A phenylalanine projecting from a helix sits at the middle of this site on the lactose-specific EIIA component of the PTS system from Bacillota. The binder is a nanobody. Every structure and outcome here comes from prediction, and none has been measured.

The target: MSQNISMEQIFTIIGLAGDAKSGFYQAFELIKNNEYEEAEKLIKEANETLTQAHRIQTELITLEAQGNKSEVGVILIHAQDHLMNAILTKELINHMISMQKQINELKK

The starting nanobody: QLQLVESGGGLVQAGGSLRLSCTASGSWNTMGWFRQGPGKEREFVAVIFSSDGFTYYVDSVKGRFTISRDNAKNTLYLQMNSLKSEDTAVYYCAAVAAVGRNSLYWGKGTRVTVSS

The two are predicted to dock like this:
Amino acid sequence: MSQNISMEQIFTIIGLAGDAKSGFYQAFELIKNNEYEEAEKLIKEANETLTQAHRIQTELITLEAQGNKSEVGVILIHAQDHLMNAILTKELINHMISMQKQINELKK
Amino acid sequence: QLQLVESGGGLVQAGGSLRLSCTASGSWNTMGWFRQGPGKEREFVAVIFSSDGFTYYVDSVKGRFTISRDNAKNTLYLQMNSLKSEDTAVYYCAAVAAVGRNSLYWGKGTRVTVSS
Repeated sequence: MSQNISMEQIFTIIGLAGDAKSGFYQAFELIKNNEYEEAEKLIKEANETLTQAHRIQTELITLEAQGNKSEVGVILIHAQDHLMNAILTKELINHMISMQKQINELKK
Repeated sequence: QLQLVESGGGLVQAGGSLRLSCTASGSWNTMGWFRQGPGKEREFVAVIFSSDGFTYYVDSVKGRFTISRDNAKNTLYLQMNSLKSEDTAVYYCAAVAAVGRNSLYWGKGTRVTVSS
């Protein structure tokens, strides 16, 4: 039962999802200020962070499917919520950035 | 340089109270406390998510322990009330960042001993 490290993994998912979401929001703010190169760098970093969180989630789902239930069921659900929200944020921010770039051009 | 420094551990009688502190270098979205009792694996105690104030506790400490954060001081706290001998452990501050190859960072720990 050294696999009680699942709480460390859940803790990590929540943190990485939050970091990724913050990165997407910050990138959008940079786009509003015409700082496209820095925004692109933040988006790349946020995507890498989200990929890390997703890999950990997959490991946890695999362990639970193998019958390794834990006392952290509610907190795992919360971690899934954070991860899904970060994924949605990524998709929405991509659309908002496209629209913001059009707005920036119209303001010239 | 990412650093987590715990303080506030010590010897306390059962039923007593102790307040742990963890000062962090930099800003972190997720911070929490873990503990390792004698001969045991490290176990989760509590977490706080600073953006929305979400907190979660392991069942054995619910109602007795309170996690909190002072963002201005970049300091995480654990208020431990109604302490039991089972709470004897080294308490570790933990934080998450996507920096380098490691995502989960640990302090050095602070020892709490609860005597009868």

Numbering runs sequentially along each chain, with no antibody scheme applied. That phenylalanine, target Phe11, is surrounded by binder Thr30, Phe34, Val47, Ala94, Val96 and Leu104. Nearby, binder Arg42 forms a salt bridge with target Glu8, while binder Phe54 and Tyr56 lean on target Ile75. Each candidate makes its substitutions in the template, meaning the best nanobody so far.

The first candidate puts tyrosine in place of Thr30 and asparagine in place of Phe49, and the predicted effect is negative. The original residues rest on target Phe11 and Ile14 respectively, whereas the candidate cannot be placed reliably. Crowding beside the ring or lost hydrophobic contact could be responsible, but the substitutions cannot be judged separately.

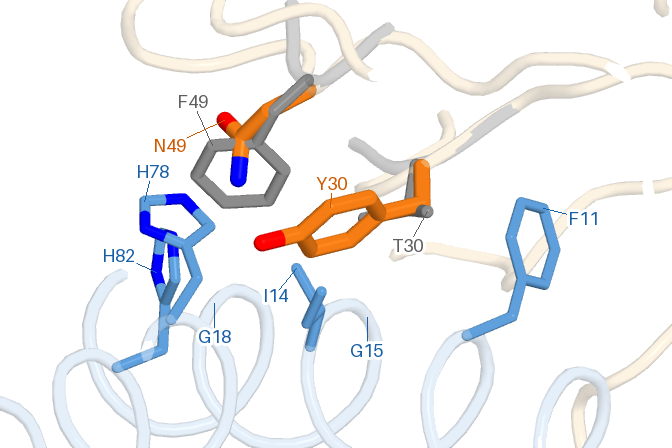
Tyrosine in place of Thr30 and asparagine in place of Phe49 are overlaid on the template's pose near target Phe11 and Ile14, with old side chains gray, new ones orange and target residues blue. Each close-up shows one of several predicted models, with close polar atoms joined by dashes; the description keeps to bonds found in a majority of the models.

With serine in place of Asn29, in CDR1, the predicted effect is negative. The asparagine hydrogen-bonds to target Asp19, and with serine no trustworthy complex emerges. Serine is polar too, but may be too short to reach this part of the helix.

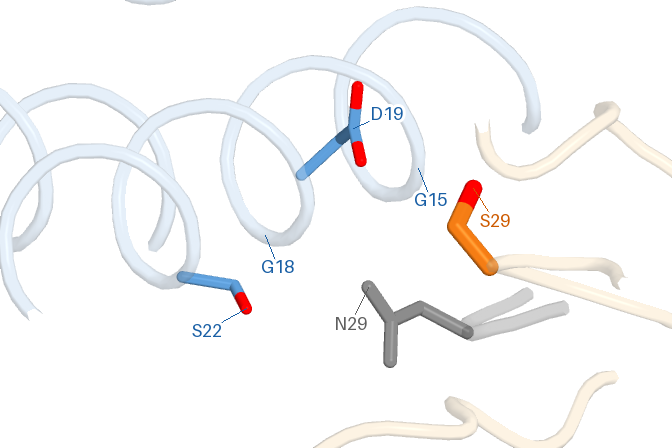
Serine in place of Asn29 is shown beside target Gly18, Asp19 and Ser22.

Valine in place of Ala94 and tryptophan in place of Ala95, at the base of CDR3, together have a negative predicted effect. Ala94 lies against target Phe11 and Ala95 only grazes it. The enlarged pair leaves the binding mode uncertain, perhaps because there is little spare room around the ring.

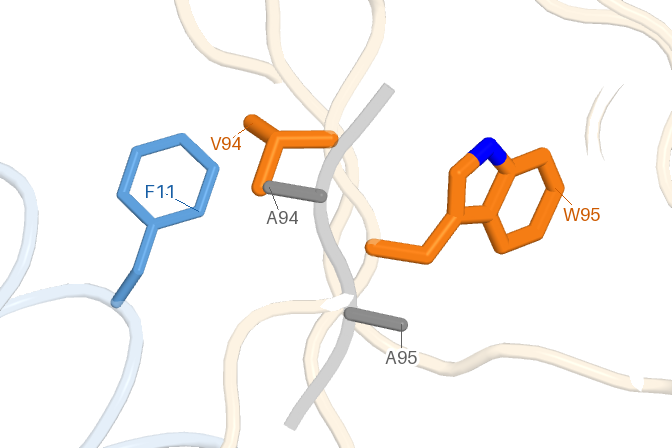
Valine in place of Ala94 and tryptophan in place of Ala95 appear with target Phe11.

Next come phenylalanine in place of Gly32 and tryptophan in place of Val47, for which the predicted effect is negative. In the template, Val47 meets target Phe11 and Gly32 just brushes it; the candidate has no dependable pose. Aromatic residues often pair well, but these may fill the hollow that the target's ring needs.

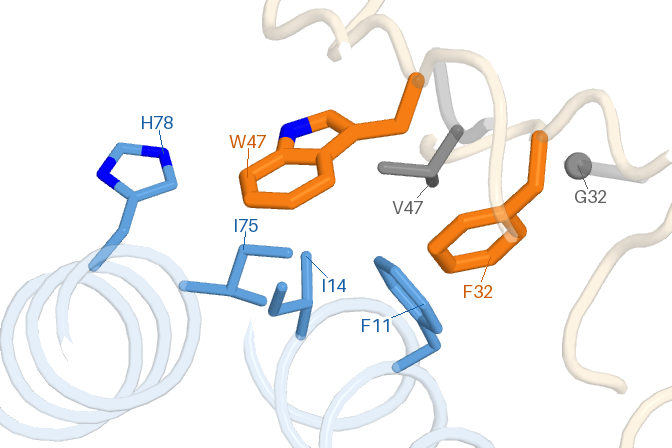
Phenylalanine in place of Gly32 and tryptophan in place of Val47 are drawn with target Phe11, Ile14, Ile75 and His78.

Isoleucine in place of Ala98, within CDR3, gives a negative predicted effect. The alanine's methyl group sits against target Thr49. A larger, branched side chain may not fit this arrangement of the loop, although the resulting complex is too uncertain to show it.

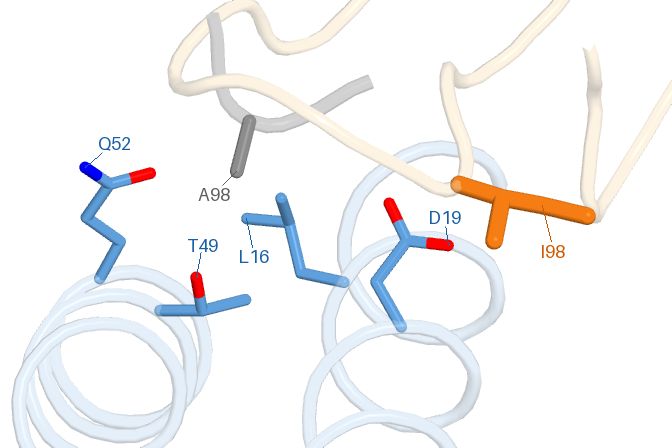
Isoleucine in place of Ala98 is overlaid on the template's pose near target Leu16, Asp19, Thr49 and Gln52.

For tyrosine in place of Phe54, in CDR2, the predicted effect is neutral. Phenylalanine contacts target Ile75 and His78, while tyrosine keeps only His78. The hydroxyl seems tolerated without adding anything, and the starting nanobody remains the template.

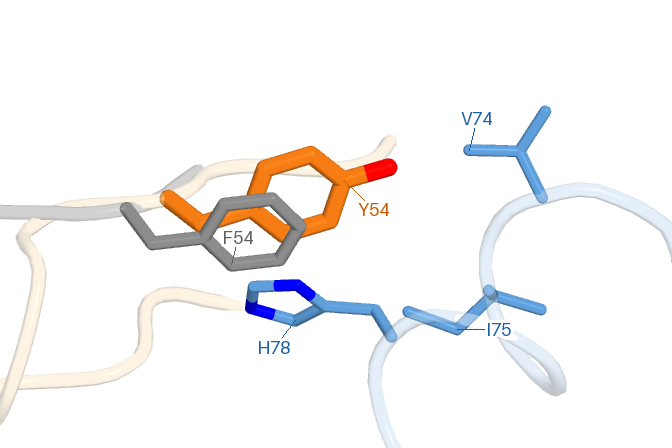
Tyrosine in place of Phe54 is shown with target Val74, Ile75 and His78.

The predicted effect of phenylalanine in place of Val96 is negative. This CDR3 valine nestles along target Phe11, Thr12, Gly15 and Leu16, and its replacement yields no convincing complex. Since Gly15 has no side chain, the helix can approach closely, which plausibly suits a compact residue better than a ring.

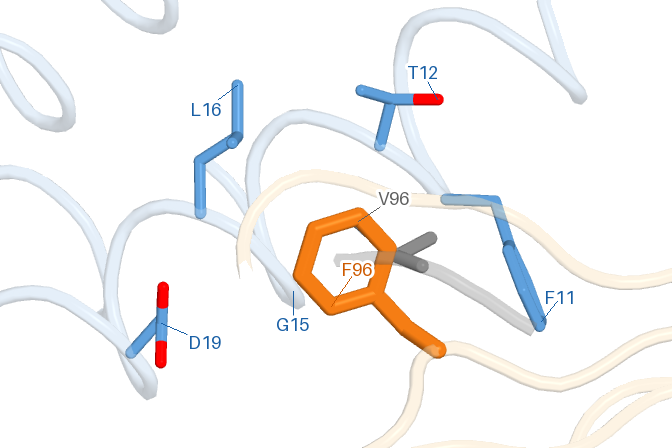
Phenylalanine in place of Val96 appears alongside target Phe11, Thr12, Gly15 and Leu16.

Another candidate combines arginine in place of Gly32 with tyrosine in place of Val96, and its predicted effect is negative. Both original residues border target Phe11, and the new contacts cannot be assigned with confidence. Either a bulky charge beside the ring or an aromatic against the helix could be the difficulty.

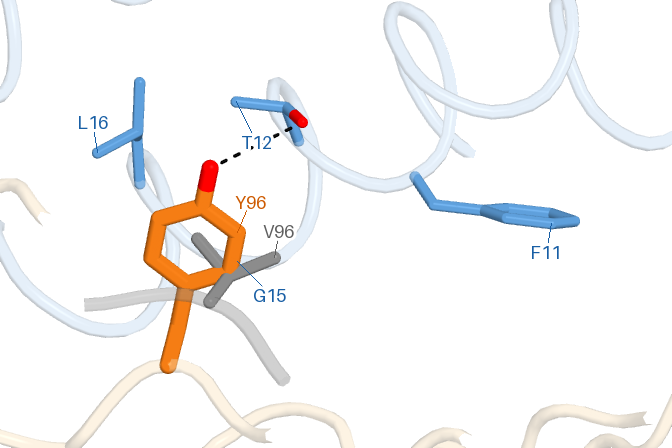
Tyrosine in place of Val96 is drawn with target Phe11, Thr12, Gly15 and Leu16.

When threonine in place of Phe49 accompanies asparagine in place of Val96, the predicted effect is negative. The template's hydrophobic contacts with target Ile14 and the helix around Gly15 give way to an unsettled pose. Asparagine is close to valine in size, so polarity may matter at binder position 96, though the threonine could also be to blame.

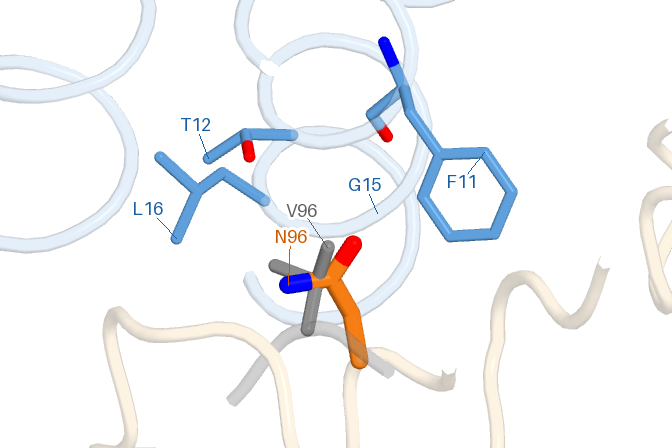
Asparagine in place of Val96 is shown near target Phe11, Thr12, Gly15 and Leu16.

Glutamate in place of Phe49 has a positive predicted effect. Where the phenylalanine simply rests on target Ile14, glutamate keeps that contact, lies against target His82 and hydrogen-bonds to His78 and His82. Its methylene groups apparently supply enough nonpolar surface while the carboxylate engages the histidines as a phenyl ring cannot. This candidate becomes the template.

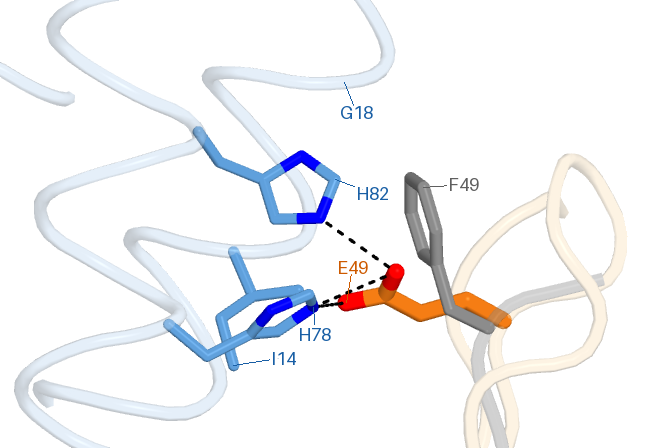
Glutamate in place of Phe49 appears among target Ile14, Gly18, His78 and His82.

With lysine in place of Asn29, the predicted effect is essentially nil. In this template the asparagine only skims target Asp19, and lysine reaches target Ser22 instead. That looks like an even trade at the rim, and Asn29 stays.

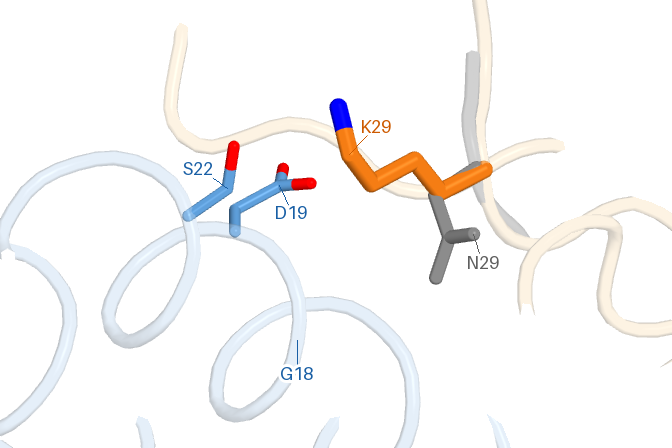
Lysine in place of Asn29 is drawn beside target Gly18, Asp19 and Ser22.

Methionine in place of Val47 comes with isoleucine in place of Leu104, and the predicted effect is positive. Valine contacts only target Phe11, whereas the longer, flexible methionine extends to Ile14 and Ile75 as well. Isoleucine preserves the leucine's contacts with target Glu8 and Phe11. Elsewhere, binder Asn29 regains its hydrogen bond to target Asp19, and binder Ser103 loses its bond to target Gln52. Better hydrophobic filling is a reasonable explanation, but neither substitution is tested alone. Both are carried forward.

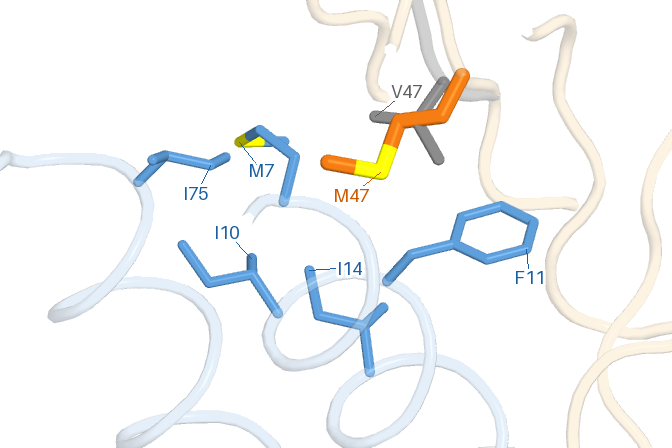
Methionine in place of Val47 is shown with target Met7, Phe11, Ile14 and Ile75.

Leucine in place of Phe54, paired with asparagine in place of Gly100, produces a negative predicted effect. Leucine gives up target Ile75 and hardly reaches His78, while binder position 100 stays at the fringe of target Gln52. Binder Tyr56 gains a hydrogen bond to target His78 but leaves Met7. Losing the broad aromatic face may be the cost, as may stiffening CDR3.

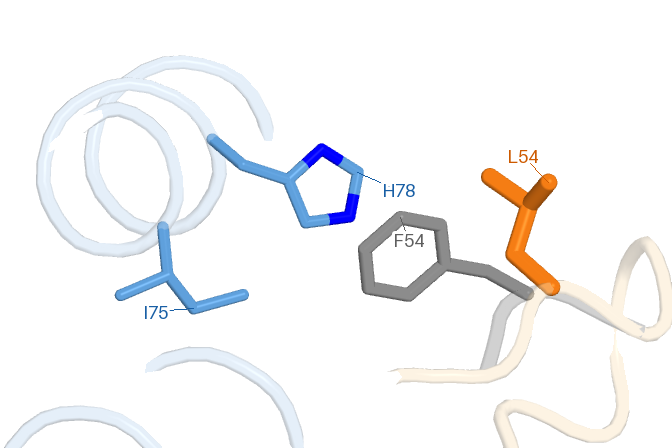
Leucine in place of Phe54 appears next to target Ile75 and His78.

For glycine in place of Val99 and arginine in place of Asn102, the predicted effect is positive. Neither original CDR3 residue holds a consistent contact. Arginine now stretches along target Leu16, Glu48, Thr49 and Gln52, forming a salt bridge with Glu48 and hydrogen bonds to Thr49 and the Glu45 backbone. The glycine's backbone bonds to target Asp19.

The surroundings adjust too: binder Thr30 gains a hydrogen bond to the target Gly15 backbone, binder Asn29 trades its bond to Asp19 for packing, and binder Val96 and Ala98 release target Thr12 and Thr49 respectively. Arginine suits this acidic patch and glycine may let the loop settle, but the credit belongs to the pair, which enters the template.

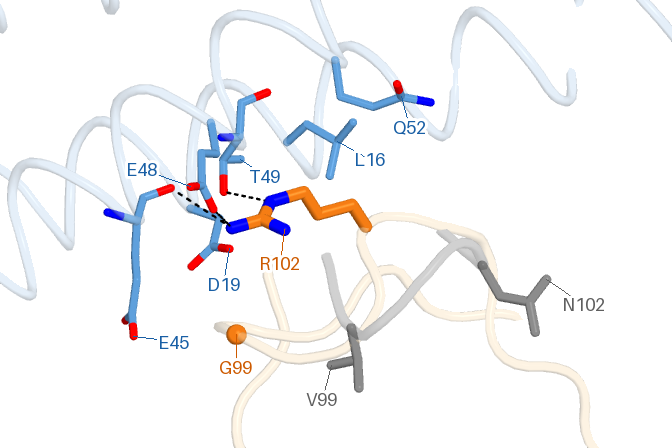
Glycine in place of Val99 and arginine in place of Asn102 are shown near target Asp19, Glu45, Glu48 and Thr49, with the earlier binder overlaid on the new pose.

Tyrosine in place of Gly99 has a negative predicted effect. The backbone bond to target Asp19 survives, and tyrosine adds packing and hydrogen bonds with target Gln26 and the Gly23 backbone. These contacts do not explain the result; possibly the loop prefers glycine's conformational freedom.

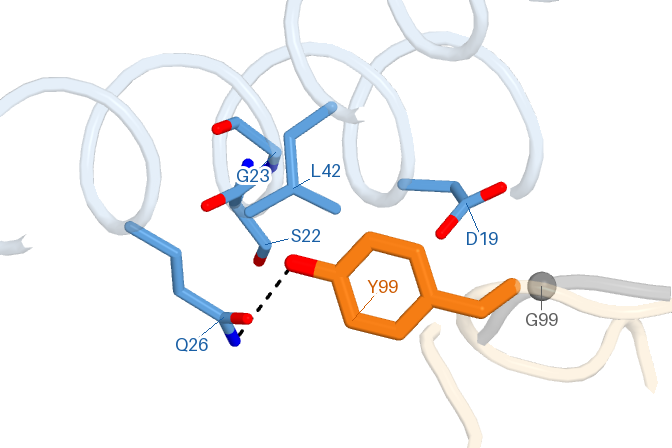
Tyrosine in place of Gly99 is drawn with target Asp19, Gly23 and Gln26.

With alanine in place of Met31 and histidine in place of Ala98, the predicted effect is neutral. Binder position 31 remains marginal to target Phe11. Histidine hydrogen-bonds to target Asp19 and Gln26, where Ala98 scarcely meets Asp19. The new bonds may merely replace those to water, or the substitutions may offset each other, and neither is kept.

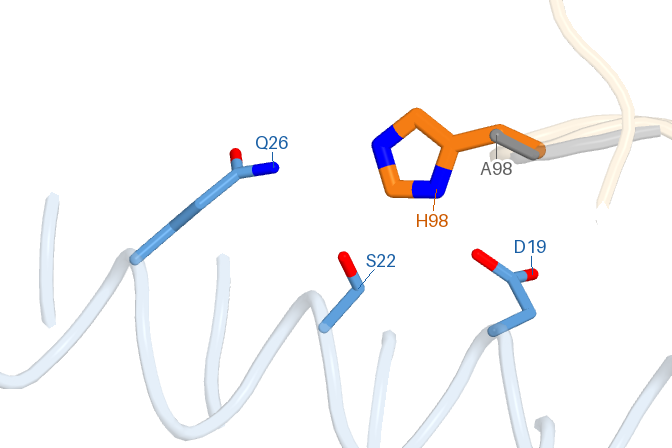
Histidine in place of Ala98 appears beside target Asp19, Ser22 and Gln26.

The best design overall carries Met47, Glu49, Gly99, Arg102 and Ile104. It is predicted to be far better than the start, and its interface is modelled with confidence.

Its sequence: QLQLVESGGGLVQAGGSLRLSCTASGSWNTMGWFRQGPGKEREFVAMIESSDGFTYYVDSVKGRFTISRDNAKNTLYLQMNSLKSEDTAVYYCAAVAAGGRRSIYWGKGTRVTVSS

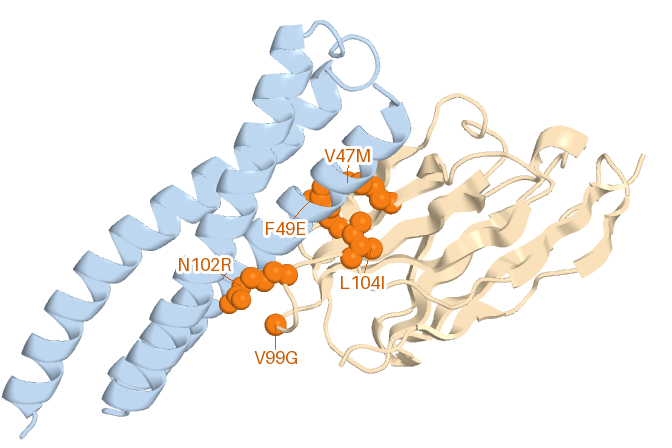
The whole final complex has the target in pale blue and the binder in pale orange, with side chains that differ from the start as orange spheres.

What the predictions favor is a snug, largely hydrophobic cradle for target Phe11, built from binder Thr30, Phe34, Met47, Ala94, Val96 and Ile104; in the final model, that ring is the methionine's only clear contact. Around it they favor complementary side chains: Arg42 and Trp106 at target Glu8, Glu49 at target His78 and His82, and an aromatic at binder position 54 against His78. In CDR3 they prefer Arg102 reaching target Glu48, together with Gly99 offering its backbone to target Asp19. They disfavor a ring at binder position 96, serine at 29, tyrosine at 99 and, in the starting loop, isoleucine at 98, as well as combinations that push bulky side chains into the cradle.